Side-chain substitutions in a minibinder against acylphosphatase

The binder covers a surface of acylphosphatase where a loop runs into a helix, presenting a phenylalanine ring, backbone polar groups and positively charged arginines. The structures and binding outcomes described here are computed, not measured.

Target sequence: MPTARFIVSGRVQGVFYRASTHGQALALGVAGHARNRPDGSVEVLACGTAEALDALERWLHQGPSAARVETVSREDLPEQDLHGFHTG

Starting binder, 90 residues: MNFSPEHRAVIRRIKGSPFLERVFRLLMRLRRKLSFAQSIALMHRLLEREVRKELKRRGIKASERTVSNLSDEIGAKLAERVLEALAAAQ

This is the structural model for those sequences.
Amino acid sequence: MPTARFIVSGRVQGVFYRASTHGQALALGVAGHARNRPDGSVEVLACGTAEALDALERWLHQGPSAARVETVSREDLPEQDLHGFHTG
Amino acid sequence: MNFSPEHRAVIRRIKGSPFLERVFRLLMRLRRKLSFAQSIALMHRLLEREVRKELKRRGIKASERTVSNLSDEIGAKLAERVLEALAAAQ
């Protein structure tokens, strides 16, 4: 399955960004994880169809209402076979 | 995220109480009435309320950002559990 890593910067920790991302991943059939990084950003690893990854990327720029997203970077990775979506 | 010893104590206290299980059961009772976004919002409000109560009990002053960061940390596994329960129904 297509796989990408996103790094999301801005006011994205303490606003349940990870939980909201998990809900979007469920709706899109995307596996992977969302994790808080020490620098205040959120890392999202996403595995799914190319269309699902593109849709997730669009949502990541918005996030939940309490978030203020500044940047979303994307790095395409080798295809993986991931199951489930986790927060950490 | 690095938390001070006093903030880690708040995290441990709330995680060691029945609070998180009570919230999980409430969200499961409401699963057919609330969207996922509404469920996360409700969980967020309940967690912040509980964190504020515990901080006050301990005499700890904390910013809104600290309350939100503690709530997010405490609720991360609960949110995952809720979503996995919903996904298993598919």

On binder helix 3, I40, M43, H44 and L47 gather around target F16, while F36 lies against target A19 and G23. Binder helix 4 runs from R65, near target R11, past D72, beside the loop, to L83, which rests on target H22 and G23. Every substitution is in the binder, and each step builds on the best design so far.

Step 1 combines H44D and D72Q. H44 rests on target F16, while D72 touches target G14 and F16 and forms a salt bridge with R18. The variant's predicted affinity comes out behind that of the start. It cannot be placed reliably on the target, but losing the charge pair or putting a carboxylate beside a nonpolar ring could each be costly.

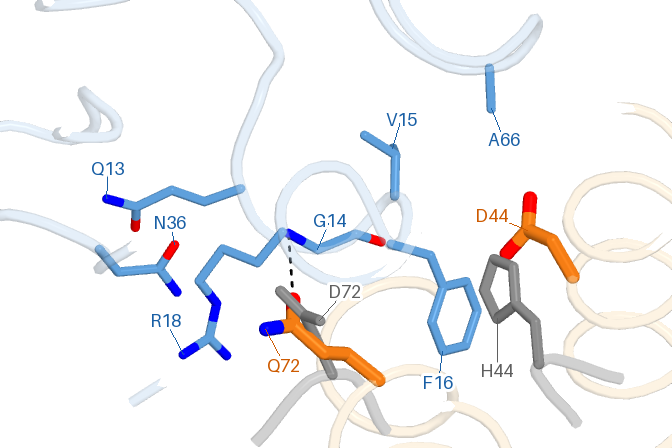
D72Q and H44D are shown with old side chains gray, new ones orange, and target residues, including G14, F16 and R18, blue. The close-ups each come from a single predicted structure, whose polar contacts are dashed; the discussion ignores those that don't recur across predictions.

Step 2 pairs I40V, at a contact with target F16, with D72K, at the salt bridge. According to the prediction, the variant binds worse than the start. Its position is uncertain. Lysine may repel target R18, and the shorter valine may cover less of the ring.

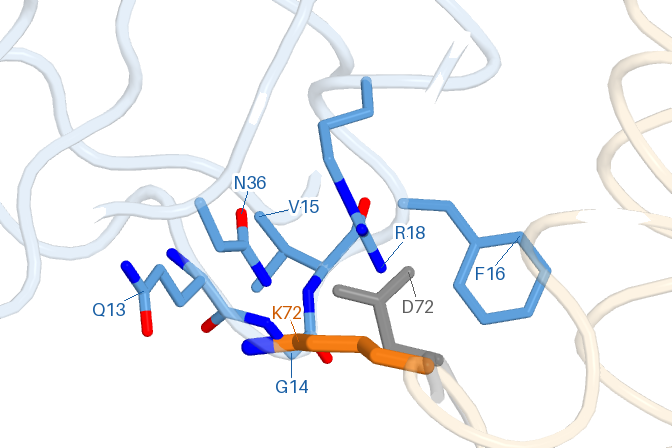
D72K is overlaid on the earlier pose near target G14, F16 and R18.

Step 3 makes I40Y alone, replacing the isoleucine against target F16. With it in the sequence, affinity is expected to be lower. No dependable binding arrangement emerges, perhaps because tyrosine crowds the space around the ring.

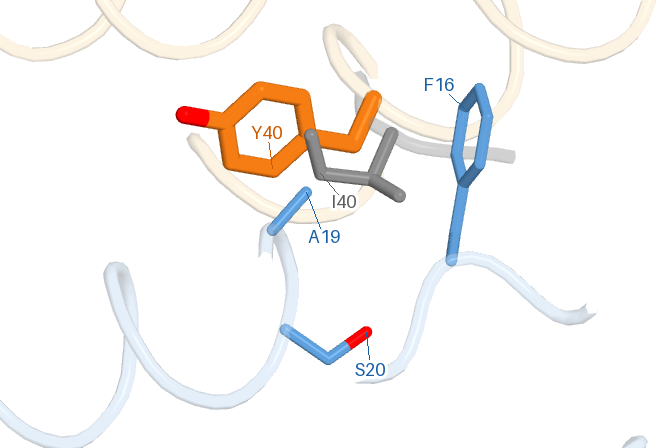
I40Y appears with target F16, A19 and S20.

Step 4 joins D72L, at the salt bridge, to A79Q, where alanine grazes target A19. The variant is a weaker predicted binder than the start, and its contacts are unresolved. Leucine cannot pair with target R18, and glutamine may need more room than alanine leaves.

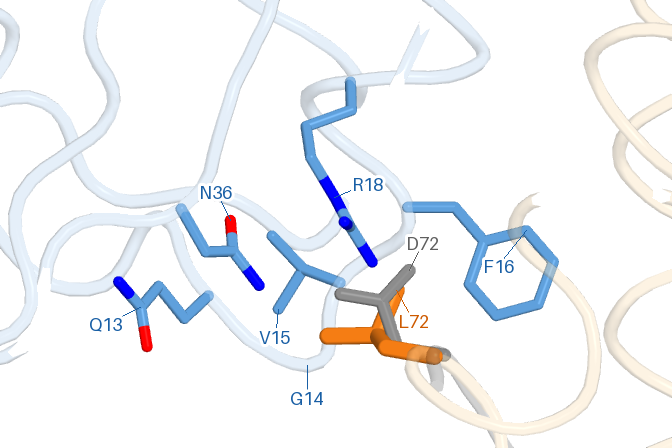
D72L is overlaid on the earlier pose beside target F16 and R18.

Step 5 makes E80N, where glutamate only brushes target T87. Predicted affinity comes out about even with the start. Asparagine forms a hydrogen bond to target T87, which may do little more than replace one to water. The substitution is not kept.

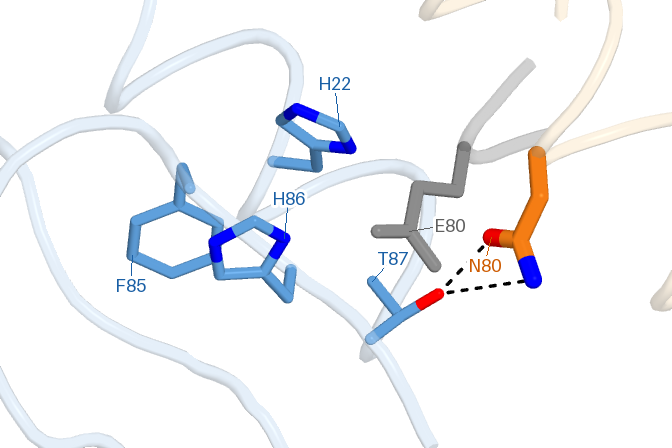
E80N appears with target H22 and T87.

Step 6 combines E80N with S71R, whose serine lies at the edge of target F16. The prediction has this variant binding worse than the start, with no clear placement. Since E80N alone is roughly neutral, the long, charged arginine is the likelier cause.

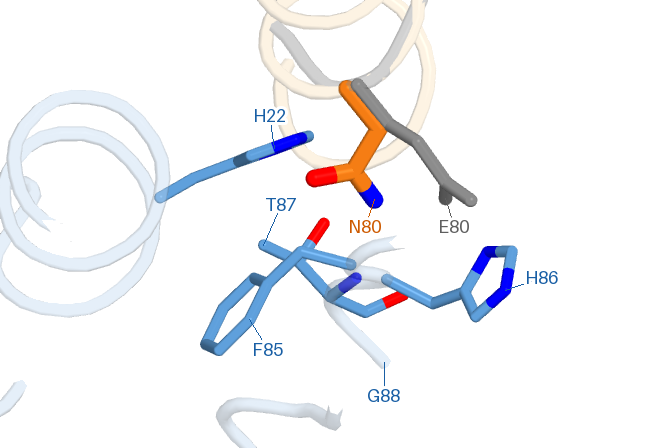
E80N is overlaid on the earlier pose near target H22 and T87.

Step 7 makes H44W, replacing the histidine on target F16. Once it is present, computed affinity is lower. The contacts cannot be assigned, though the larger ring may not fit.

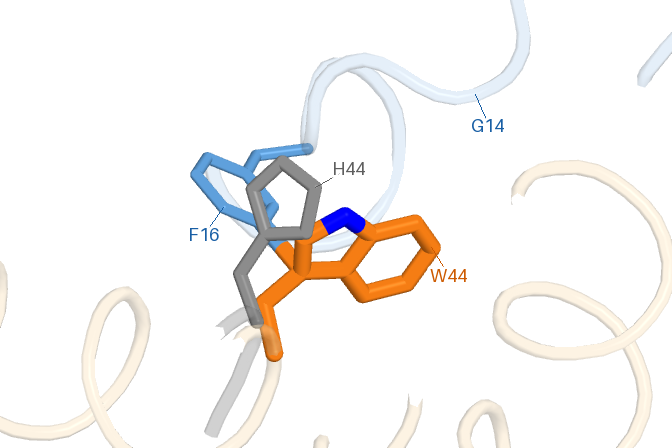
H44W appears with target G14 and F16.

Step 8 pairs H44W with R65Y, whose arginine lies near the like charge of target R11. The variant is modelled as a weaker binder than the start, with uncertain geometry. Removing the possible repulsion apparently fails to offset the tryptophan.

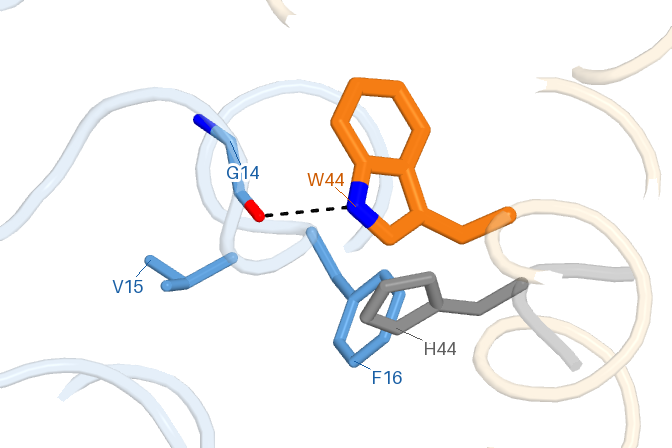
H44W appears with target G14, V15 and F16.

Step 9 makes S68F, where serine lightly touches target G14. Predicted affinity falls behind that of the start, and the binder has no well-defined position. A phenyl ring this close to the loop may collide with its backbone.

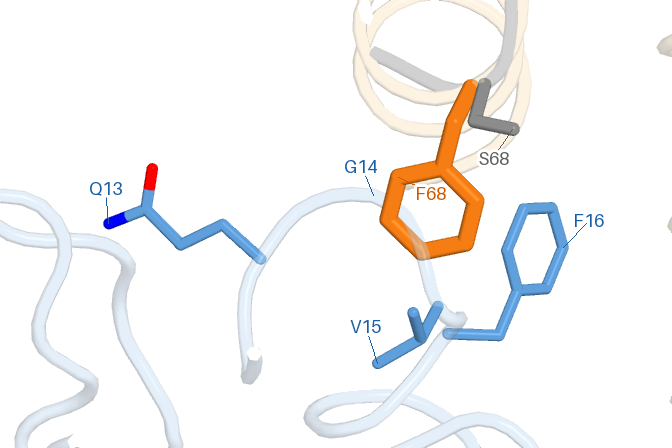
S68F is overlaid on the earlier pose beside target Q13 through F16.

Step 10 combines D72F and A79Y, replacing the partner of target R18 and the alanine near target A19. The variant is predicted to bind worse than the start. Its placement is unreliable, and either added bulk or lost charge could be responsible.

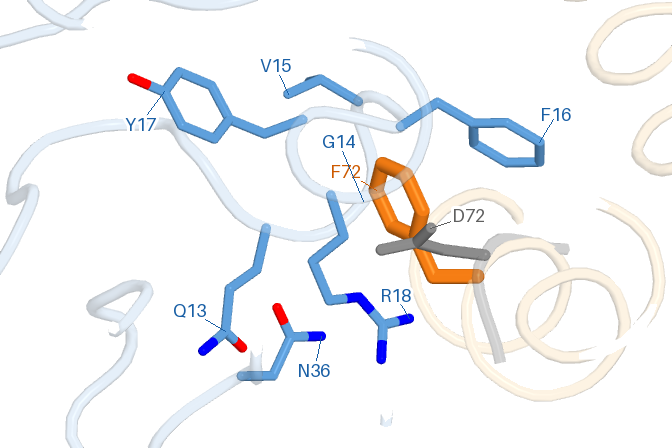
D72F is overlaid on the earlier pose near target G14, F16 and R18.

Step 11 makes H44Y and D72A, both at residues touching target F16. With these in place, expected affinity is lower. No trustworthy contacts result, but both suspected faults recur: a larger ring at binder position 44 and no acid at 72. The start remains the best design so far.

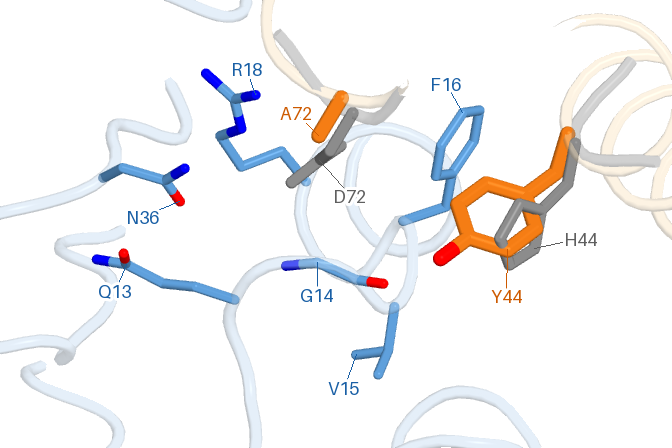
D72A and H44Y are overlaid on the earlier pose near target F16 and R18.

Step 12 combines N69Y and S71A, whose original residues skim target G14 and F16, respectively. The variant is a stronger predicted binder than the start, and both substitutions are carried forward. Y69 lies against target Q13 and G14, A71 still scarcely reaches target F16, and binder R65 gains a hydrogen bond to the target Q13 backbone. Better coverage of the loop is a plausible reason, although neither substitution is tested alone.

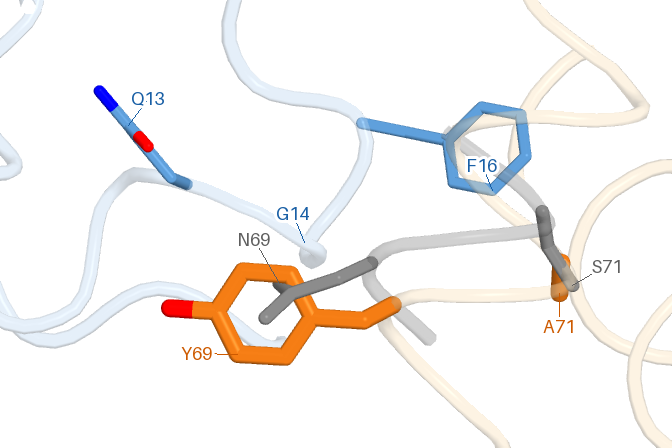
N69Y and S71A appear with target Q13, G14 and F16.

Step 13 makes R65L. The arginine now lies against target R11, despite their like charges, and bonds to the target Q13 backbone. Predicted affinity comes out behind that of the best design so far, so R65 stays. Leucine keeps the contact with target R11 but loses the hydrogen bond, and binder I40 loses a contact with target A19. The backbone bond may be worth more than the repulsion costs.

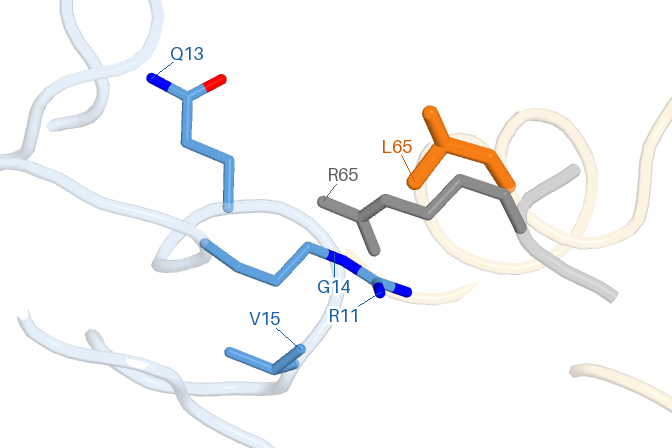
R65L appears with target R11 and Q13.

Step 14 makes D72E. Here the aspartate touches target G14 and F16, pairs with R18 and hydrogen-bonds to the G14 backbone. According to the prediction, the variant binds far better than the best design so far, and it is carried forward. Glutamate keeps those interactions and adds a hydrogen bond to the target F16 backbone. Elsewhere, binder E80 gains a hydrogen bond to target H22 and binder L83 reaches target L26, while binder I40 loses contact with target A19. The extra methylene probably lets the carboxylate engage the loop more fully without giving up its salt bridge.

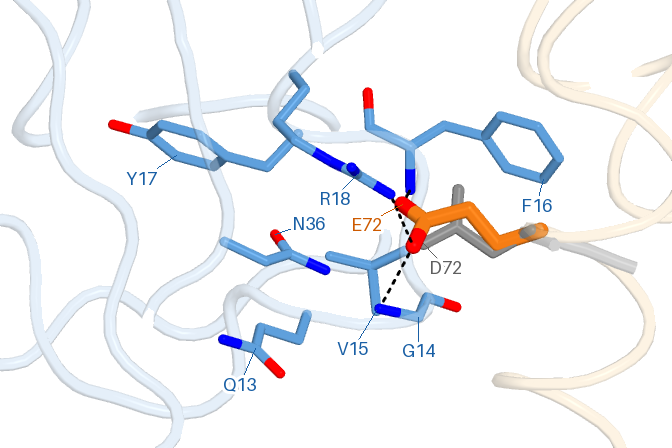
D72E appears with target G14, F16 and R18.

Step 15 makes H44A, where histidine now touches target V15 and F16. With alanine there, affinity is expected to be lower, and H44 stays. Alanine retains only the target F16 contact, suggesting that it is too small to fill the site.

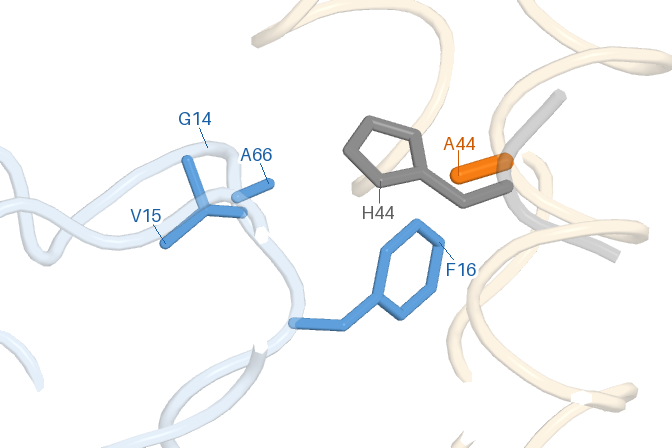
H44A appears with target V15, F16 and A66.

Step 16 combines H44M, at the same site, with Y69Q, whose tyrosine rests on and hydrogen-bonds to target Q13. The variant is a weaker predicted binder than the best design so far and is not kept. Methionine touches target V15, F16 and A66, and binder A79 gains contact with target F16, but glutamine merely brushes target G14. Losing the hold on target Q13 may outweigh the added packing, although methionine's own effect is unknown.

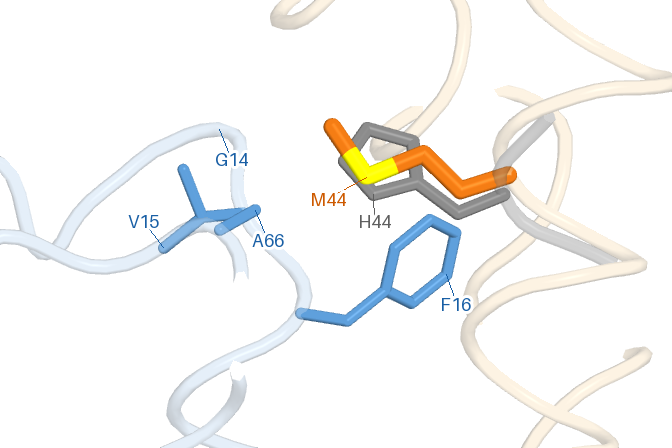
H44M appears with target V15, F16 and A66.

The best design overall carries N69Y, S71A and D72E. It is predicted to bind far better than the start, and its interface is modelled with confidence.

Final sequence: MNFSPEHRAVIRRIKGSPFLERVFRLLMRLRRKLSFAQSIALMHRLLEREVRKELKRRGIKASERTVSYLAEEIGAKLAERVLEALAAAQ

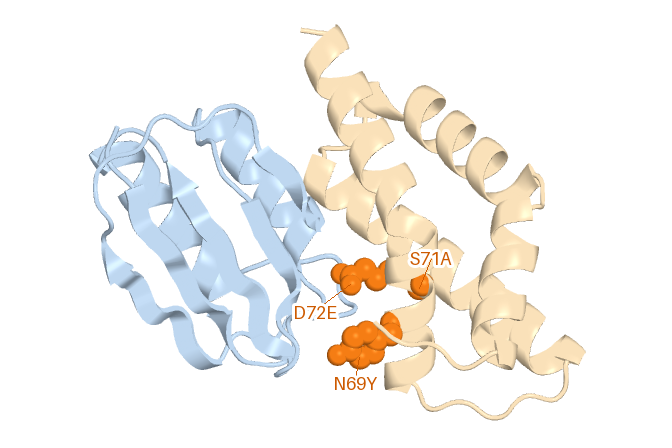
The final complex shows the target in pale blue and the binder in pale orange, with N69Y, S71A and D72E as orange spheres.

The predictions favor, above all, an acid at binder position 72 long enough to bond to the backbone of target G14 and F16 while pairing with R18. They favor keeping binder I40, M43, H44 and L47 as a close-fitting, largely nonpolar surround for target F16. Along the loop, they favor arginine at binder position 65 and tyrosine at 69, both bonding to target Q13, with the tyrosine accompanied by alanine at 71. Farther along, binder F36 and L83 provide nonpolar contacts with the target helix, though neither is varied, and the polar E80 bonds to target H22 and T87.

The predictions disfavor large aromatic replacements at binder positions 40, 44 and 68, alanine at 44, and leucine at 65. Removing the acid at 72 or enlarging 71 or 79 also looks unfavorable, though that evidence comes only from paired substitutions.